# Swaps in an antibody Fv against a PepSY domain-containing protein

The surface this antibody covers is one face of a helix, with a loop beside it, on a PepSY domain-containing protein from Hyphomicrobiales. Small alanines and a valine line the middle of the patch, the loop adds a methionine, and charged side chains ring the edge. Nothing here is measured: every structure and every effect is a computed prediction.

Target sequence: MRVITSTAILVLSTLPALADRAVTEDERAKLVAAAQAEGCSGGKFEMDEDDQQFEVDDAVCADGKKYDLKFDMQMKLKRKNLD

Starting Fv: VH: QVQLVQSGAEVKKPGSSVKVSCKASGGTSDLNYIGWVRQAPGQGLEWVGSVLHLTDRTNYARKFQGRVTITADKSSNIAYMELTSLRFEDTAVYYCARTQLHYDSSTFVVRYQGMDVWGQGTTVTVSS VL: QSALTQPPSASGSPGQSVTISCTGTYNDIGGYNDVSWYQQHAGKVPKLMIFEVSKRPSGVPDRFSGSKSGNTASLTVSGLQAEDEADYYCSSGTKNPGSYVFGGGTKLTVL

Computed backbone of the complex, before any changes:
């Protein structure tokens, strides 16, 4: 009678924590439109998955200064902070 | 084929309010801009204000600031213009018109492309 | 916001060219490439003829052309035809994004 002992190896996998992702082209088109309606252009676009919001970093606005913008999922401006 | 259909003609007394609707059908998107333009009898076109459907951001001509409210309902594709404290000189045909903002992925900008679709107009007559 | 200035009338004979001007300021025509032209026949709704200063919508013949220099935009109608007789309005975006102004209109007569 053979006794089969199974050793379970726990493989602890570490997945990278992804707080932000790149926006899709459809999302970028909407964010560009929303930012331009606020008088802002350019910048780097990201989606914050944890906060469920869009971020536009280093946008140049009408006063020539750089701002960080945050938009909700309905493209409403939540925050405009001087960079 | 995009169409804009407006609510019917209105006869109003001075001091009252009017609310005109504009329903868009066919080919609408979040990148729609709805503008309101009026034309008094024998006169030119005058921009009243607008709403950007994407953000609900509104803009009003200074002349109408405080008397006009423009709104949009994305789910029904209906925009509204309400004008209060009506005067005789508010007698006009009120048009809604749209542009679809063009996103240029090579330059990462959005451009307004003129008002390419117009409603049939709503005649508002202010009379005592 | 500034009104845009157009001549009240313009005229030309069939086959000729006519240019209609639209003058604003650096806060509208001069500063932004968001100029449009509209044709309106009597009793009809306006029709977009030109957008973004010089672009034609599909279905608008190439004898309609637009340009600008400084604070003045121009609509040129070449090869005039009887159906070109209408009122023409310019419009421009302004320094306030999404805000627009119109010219007073030009009555074009084909002689």
């Amino acid at each position: 009678m053979r006794v089969i002992t199974s050793t379970a190896i726990l493989v602890l996998s570490t997945l990278p924590a992804l707080a932000d992702r790149a926006v899709t082209e459809d999302e970028r088109a909407k964010l560009v439109a929303a930012a331009q309606a606020e008088g802002c252009s350019g910048g780097k676009f990201e989606m914050d998955e944890d906060d469920q919001q869009f971020e536009v970093d280093d946008a140049v606005c009408a006063d020539g200064k750089k701002y960080d913008l945050k938009f909700d999922m309905q493209m409403k401006l939540k925050r405009k902070n001087l960079d | 084929q995009v169409q804009l259909v407006q609510s019917g003609a209105e006869v109003k007394k001075p001091g009252s309010s009017v609310k005109v609707s504009c329903k868009a059908s066919g080919g609408t998107s979040d990148l729609n801009y709805i503008g309101w333009v009026r034309q008094a009898p024998g006169q030119g076109l005058e921009w009243v204000g607008s709403v950007l459907h994407l953000t609900d951001r509104t803009n009003y001509a200074r002349k109408f600031q405080g008397r006009v409210t423009i709104t949009a309902d994305k789910s029904s594709n209906i925009a509204y213009m309400e004008l209060t404290s009506l005067r005789f000189e508010d007698t006009a045909v009120y048009y809604c018109a749209r542009t679809q903002l063009h996103y240029d992925s090579s330059t990462f900008v959005v451009r307004y492309q003129g008002m390419d679709v117009w409603g049939q107009g709503t005649t508002v007559t202010v009379s005592s | 916001q500034s009104a845009l200035t157009q001549p009240p009338s313009a005229s030309g004979s069939p086959g000729q060219s006519v240019t209609i001007s639209c003058t604003g300021t650096y806060n509208d025509i001069g500063g932004y490439n968001d100029v449009s032209w509209y044709q309106q026949h009597a009793g009809k709704v306006p029709k977009l003829m030109i957008f973004e200063v010089s672009k034609r919508p599909s279905g608008v013949p190439d004898r309609f052309s637009g340009s600008k220099s400084g604070n003045t935009a121009s609509l040129t109608v070449s090869g005039l035809q009887a159906e070109d007789e209408a009122d023409y309005y310019c419009s421009s975006g302004t320094k306030n994004p999404g805000s627009y102004v119109f010219g007073g209109g030009t009555k074009l007569t084909v002689l």

Binder residues carry H: or L: for the heavy or light chain, target residues have no prefix, and numbering is sequential along each chain. The helix face spans R28 to E38, and the loop supplies M75 and K76. Each step is made on the best design so far, called the parent, and compared with it.

## Step 1: H:T55S

H:T55, in CDR-H2, packs against A34 and M75. Under H:T55S, predicted affinity moves sharply downward. The variant finds no reliable pose. Serine keeps the hydroxyl but lacks the methyl group, which probably helps fill the space between helix and loop.

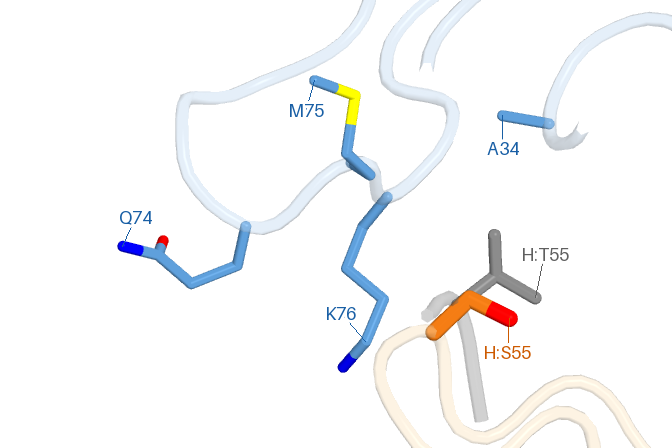
H:T55S overlaid on the parent's pose near A34, M75 and K76, with the old side chain gray, the new one orange and target residues blue. Only one of the repeated predictions is pictured each time, with dashes for its possible hydrogen bonds; the text follows the consensus of the predictions, so the two can differ.

## Step 2: H:L31F

H:L31, in CDR-H1, only grazes A29, K30 and A33. In the predictions, H:L31F appears to boost binding, and the variant becomes the parent. H:F31 packs against those same residues, likely because its broad ring reaches a surface that the short alanines leave low.

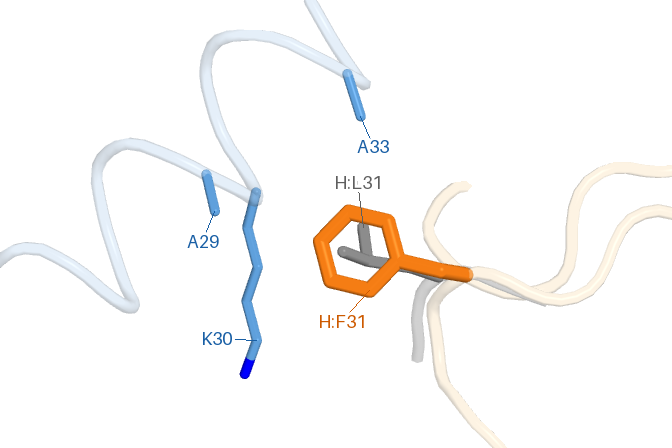
H:L31F beside A29, K30 and A33.

## Step 3: H:V110F

H:V110, in CDR-H3, rests on V32 and A33, and its backbone hydrogen-bonds to Q36. In terms of predicted binding, H:V110F is a long way backward from the parent. No dependable pose emerges. The ring may be hard to accommodate with the rest of this loop as it stands.

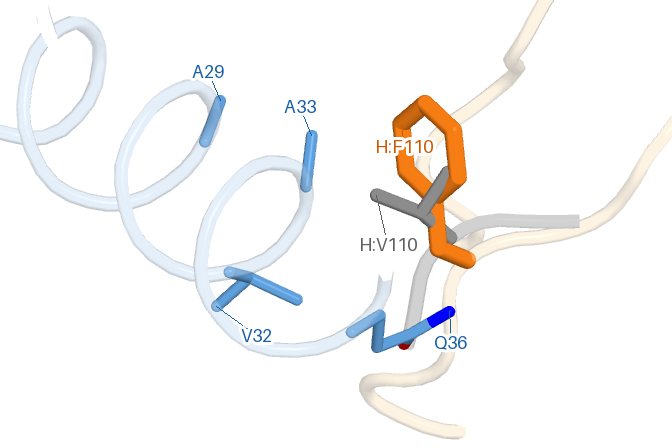
H:V110F overlaid on the parent's pose near V32, A33 and Q36.

## Step 4: H:L101F + H:F108G + H:V109H

In CDR-H3, H:L101 brushes A33, H:F108 lies against R28, and H:V109 skims V32 and Q36. Where these swaps are made, computed affinity falls steeply. The placement becomes uncertain. Glycine removes the side chain facing R28 and may loosen the loop, but blame cannot be assigned to one swap.

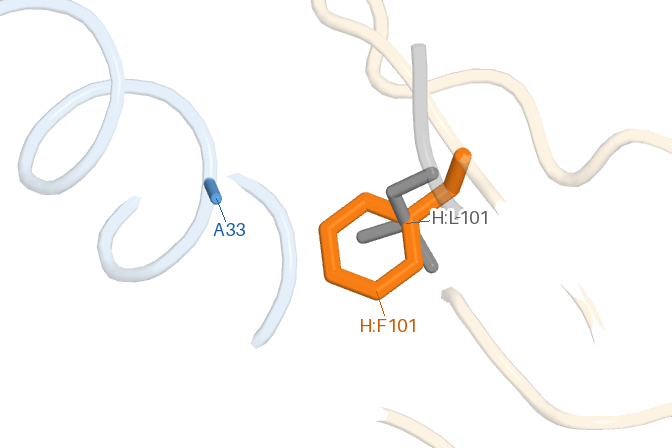
H:L101F overlaid on the parent's pose near A33.

## Step 5: H:T55S

H:T55 still sits on A34 and M75, now in a parent carrying H:F31. Introduced here, H:T55S gives a predicted affinity that is badly compromised. Again there is no trustworthy pose, so the added CDR-H1 packing does not seem to cover for the missing methyl.

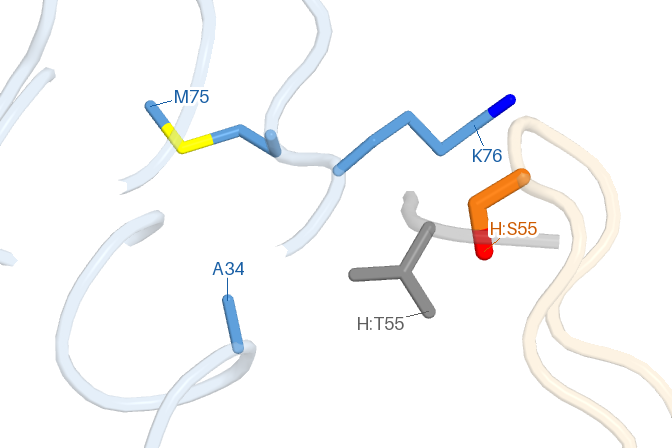
H:T55S overlaid on the parent's pose near A34, M75 and K76.

## Step 6: H:D56E + H:F108D + H:V110F

H:D56, in CDR-H2, packs and forms a salt bridge with K76. H:F108 leans on R28, and H:V110 covers V32 and A33. What these swaps do to modelled binding is strengthen it, and all three pass into the parent.

H:E56 keeps the hold on K76, while H:D108 replaces packing with a salt bridge to R28. H:F110 extends over A29 and retains the backbone bond to Q36. Elsewhere, H:R57 gains packing on E38, and H:Y103 leaves A29 and V32. Since H:V110F alone fares badly in step 3, its value depends on its companions. Perhaps the smaller, charge-matched H:D108 makes room for the ring.

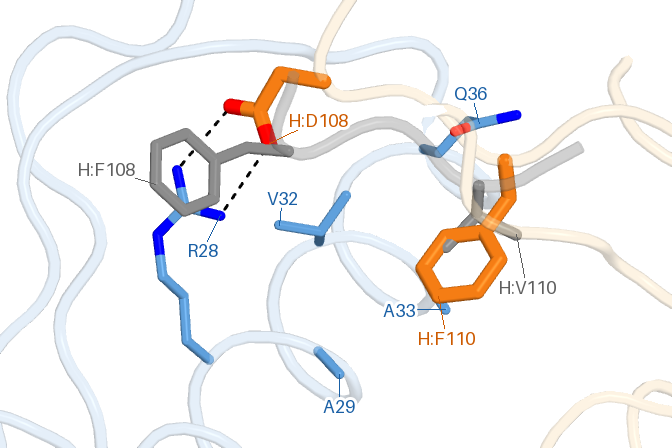
H:V110F and H:F108D with R28, A29, V32, A33 and Q36.

## Step 7: H:L101I + H:Y103H + H:F110L

H:L101 grazes A33, H:Y103 hydrogen-bonds to R28, and H:F110 spans A29, V32 and A33. Under these CDR-H3 swaps, predicted affinity moves downward. H:I101 makes no lasting contact, and H:H103 trades the R28 bond for packing on A29 and V32. H:L110 touches V32, A33 and Q36 but loses A29 and the backbone bond. The lost hydrogen bonds may contribute, although H:Y112 gains one to Q36.

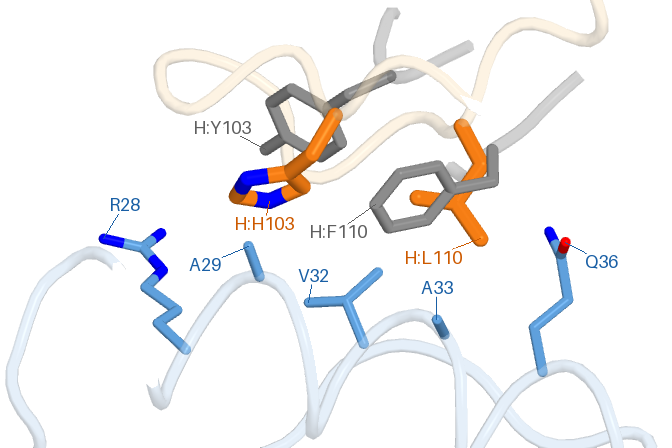
H:F110L and H:Y103H with R28, A29, V32 and Q36.

## Step 8: H:F110W

H:F110 lies across A29, V32 and A33, with its backbone bonded to Q36. By the calculation, H:F110W appears to compromise binding severely. The complex has no convincing pose. Tryptophan's double ring is probably too bulky for this space.

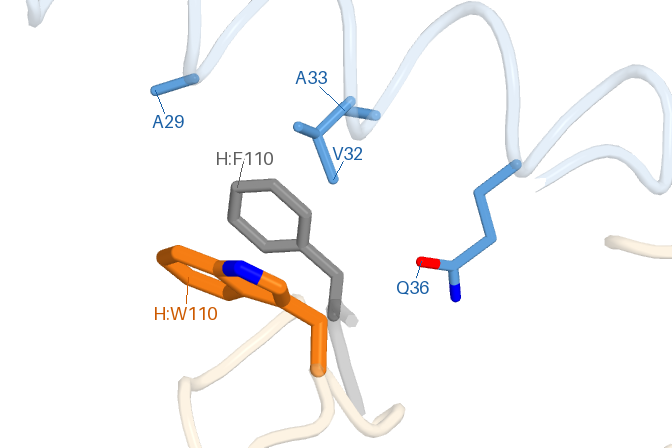
H:F110W overlaid on the parent's pose near A29, V32, A33 and Q36.

## Step 9: H:E56Y + H:L101S + H:Y112K

H:E56 pairs with K76, while in CDR-H3 H:L101 and H:Y112 lightly touch A33 and Q36, respectively. In terms of expected binding, this set is a major retreat from the parent. H:Y56 packs on K76 but cannot form the salt bridge, and neither H:S101 nor H:K112 holds a contact. The lost charge pair is a plausible cause, though it is not isolated.

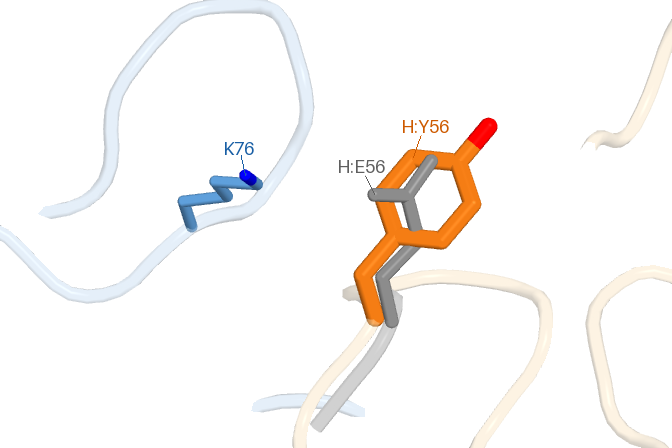
H:E56Y beside K76.

## Step 10: H:T55S + H:E56V + H:L101I

H:T55 contacts A34 and M75, H:E56 engages K76, and H:L101 brushes A33. Where these swaps are made, predicted affinity drops heavily, and no pose is reliable. H:T55S is damaging alone in earlier parents, and valine removes the charge facing K76, so both are suspects.

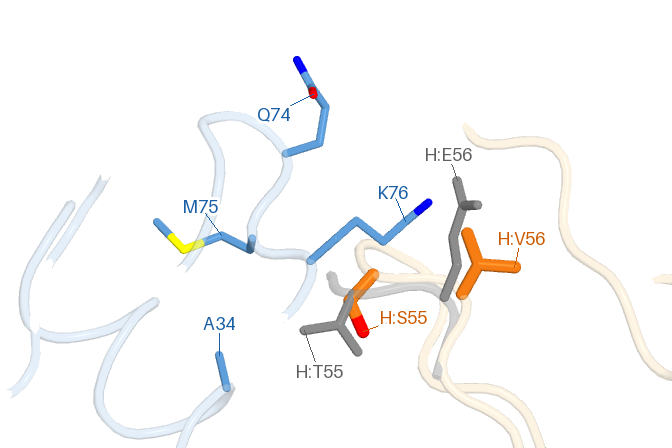
H:T55S and H:E56V overlaid on the parent's pose near A34, M75 and K76.

## Step 11: H:L52F

H:L52, in CDR-H2, makes only glancing contact with A33 and A37. Introduced into the binder, H:L52F gives a computed affinity that is improved, and the swap is carried forward. H:F52 packs on both alanines, probably filling space that leucine leaves open. H:E56 stops packing on K76 but keeps its salt bridge.

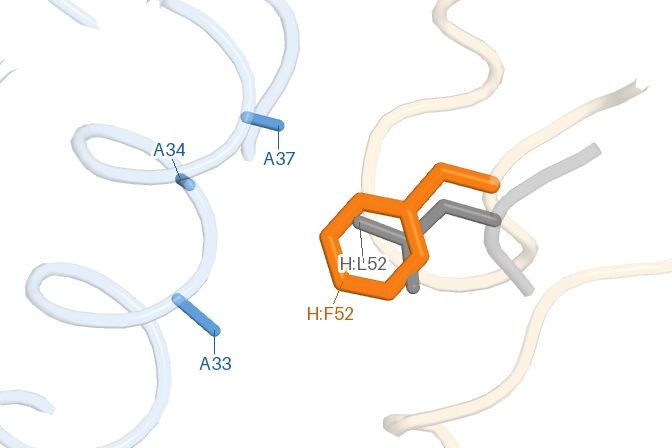
H:L52F beside A33, A34 and A37.

## Step 12: H:F31L

H:F31 covers A29, K30 and A33. What the reversion H:F31L does to predicted binding is leave it about as is, so the parent keeps H:F31. H:L31 merely skims A33. The contacts do not explain why this costs so little, given step 2; the swaps adopted since may make the ring less necessary.

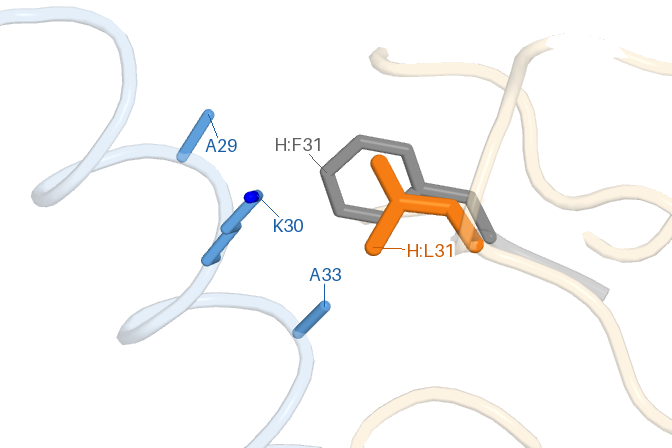
H:F31L beside A29, K30 and A33.

## Step 13: H:F31Y + H:T55I + L:P97R

H:F31 packs on A29, K30 and A33, H:T55 on A34 and M75, and L:P97, in CDR-L3, on A37. Under these swaps, modelled affinity moves far downward.

H:Y31 only brushes A29, H:I55 shifts from A34 to K30 and A33 while keeping M75, and L:R97 moves to Q36. The salt bridge from H:D30 to K30 breaks, H:F52 leaves A37, and H:L54 leaves M75. Such widespread change suggests that the larger side chains together displace the binder.

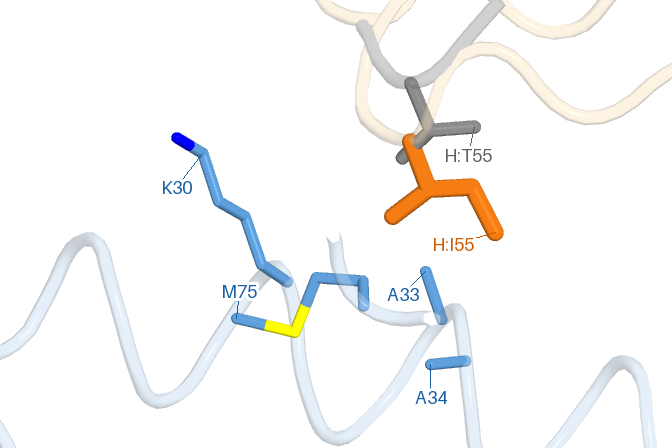
H:T55I near K30, A33, A34 and M75, with the parent laid onto the new pose.

## Step 14: L:P97F

L:P97 rests against A37 at the end of the helix. In the predictions, L:P97F appears to compromise binding greatly. Yet L:F97 packs on Q36 and A37, and H:E56 regains packing on K76, so the contacts do not account for the loss. Proline's rigidity may help shape CDR-L3.

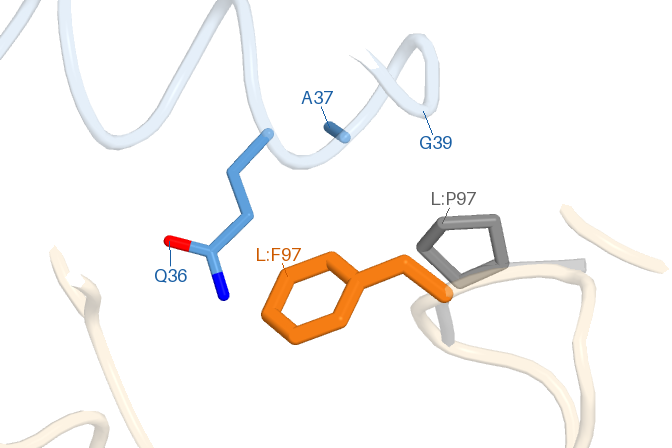
L:P97F beside Q36, A37 and G39.

## Step 15: H:F110L

H:F110 packs on A29, V32 and A33 and bonds to Q36 through its backbone. In terms of predicted binding, H:F110L is a setback relative to the parent. As in step 7, leucine touches V32, A33 and Q36 but gives up A29 and the hydrogen bond. H:Y103 and H:D108 gain packing nearby, apparently without compensating. In this loop, phenylalanine seems the best fit between leucine and tryptophan.

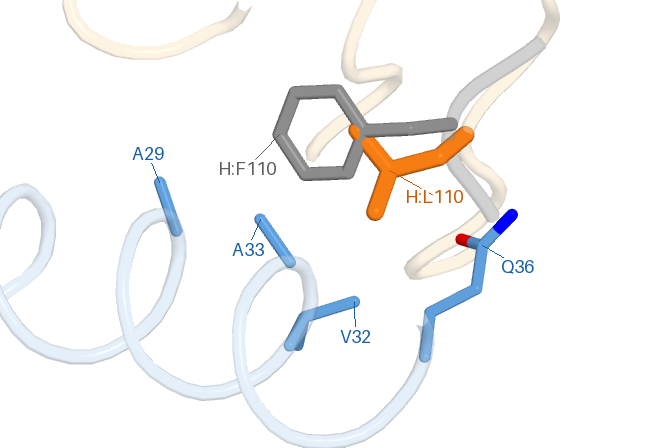
H:F110L with A29, V32, A33 and Q36.

## Step 16: H:L54F

H:L54, in CDR-H2, packs against K30 and M75. Where H:L54F is made, expected affinity plunges. The ring keeps both partners, but H:D30 loses its salt bridge to K30 and H:F31 leaves A29, while L:P97 gains Q36 and G39. Extra bulk in an already filled spot probably tips the binder.

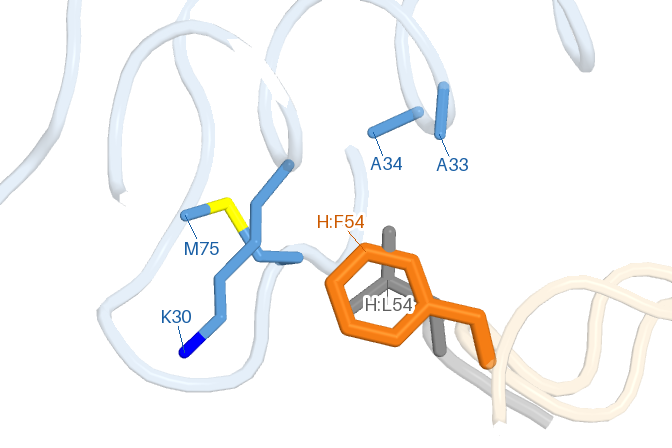
H:L54F with K30, A33, A34 and M75.

## Step 17: H:F52H

H:F52 lies on A33 and A37. Introduced into the binder, H:F52H gives a predicted affinity that is much reduced. H:H52 retains only A37. H:Y33 gains a hydrogen bond to the A37 backbone, but H:D30 loses K30, H:T55 loses M75, and H:F110 loses A29. A smaller, polar ring likely makes a poor cover for alanine methyls.

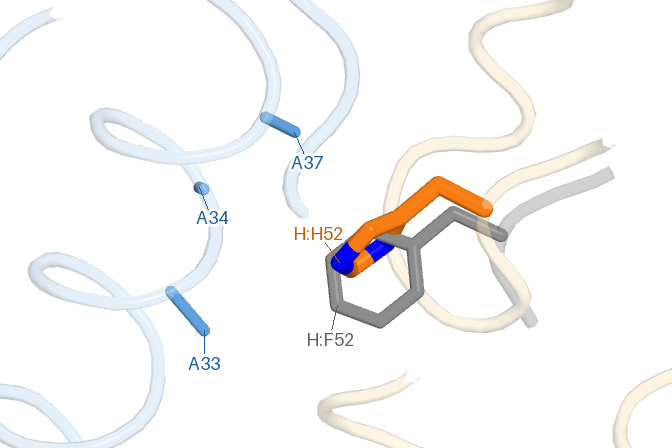
H:F52H beside A33, A34 and A37.

## Step 18: H:F31V + H:T55V + H:R57K

H:F31 packs on A29, K30 and A33, and H:T55 on A34 and M75. H:R57, in CDR-H2, packs on A37 and E38, hydrogen-bonds to the A37 backbone and forms a salt bridge with E38. What these swaps do to computed binding is weaken it drastically, leaving no credible pose. Lysine may be unable to serve both polar partners as arginine does, but the two valines could also be responsible.

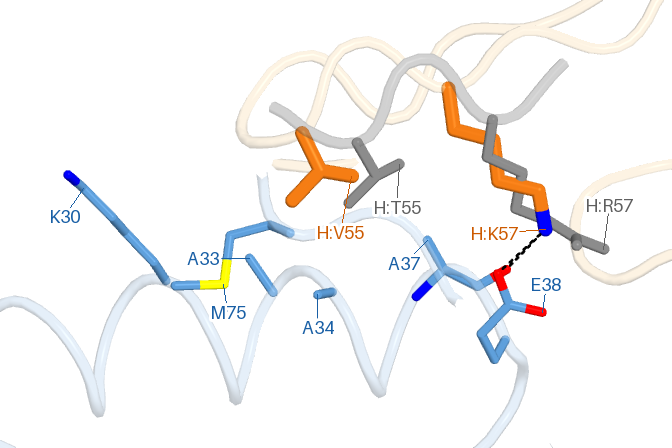
H:T55V and H:R57K overlaid on the parent's pose near A34, A37, E38 and M75.

## The resulting design and what the target wants

The best design overall comes from step 11 and carries H:L31F + H:L52F + H:D56E + H:F108D + H:V110F. Its interface is modelled with confidence, and its predicted binding is far better than that of the starting Fv.

Final Fv: VH: QVQLVQSGAEVKKPGSSVKVSCKASGGTSDFNYIGWVRQAPGQGLEWVGSVFHLTERTNYARKFQGRVTITADKSSNIAYMELTSLRFEDTAVYYCARTQLHYDSSTDVFRYQGMDVWGQGTTVTVSS VL: QSALTQPPSASGSPGQSVTISCTGTYNDIGGYNDVSWYQQHAGKVPKLMIFEVSKRPSGVPDRFSGSKSGNTASLTVSGLQAEDEADYYCSSGTKNPGSYVFGGGTKLTVL

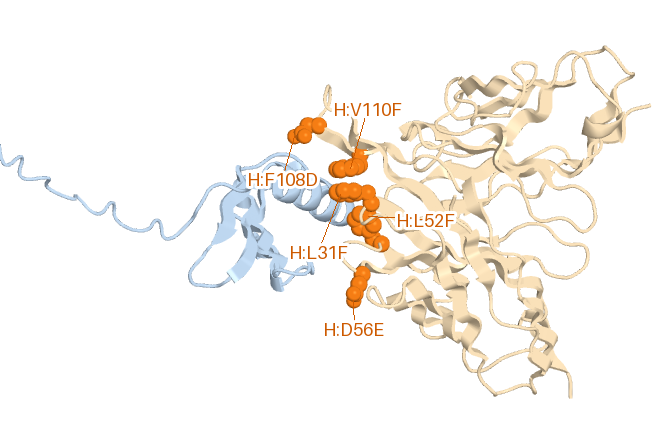
The whole final complex, with the target pale blue, the binder pale orange and side chains that differ from the start as orange spheres.

The predictions favor phenylalanines over the helix's small nonpolar residues: H:F52 on A33 and A37, and H:F110 on A29, V32 and A33, with its backbone bond to Q36. H:F110 succeeds only alongside H:E56 and H:D108. H:F31 helps early but is about matched by leucine later.

Around the rim, they favor opposite charges: H:D108 for R28, H:D30 for K30, H:E56 for K76 and H:R57 for E38. None of these pairs is tested alone, though the K30 bridge disappears in several large predicted losses.

Elsewhere they favor the starting residues: H:L54 and H:T55 against M75, and L:P97 against A37. The swaps to avoid are serine at H:55, histidine at H:52, leucine or tryptophan at H:110, and phenylalanine at H:54 or L:97. Added bulk pays most clearly where a nonpolar side chain falls just short of the helix.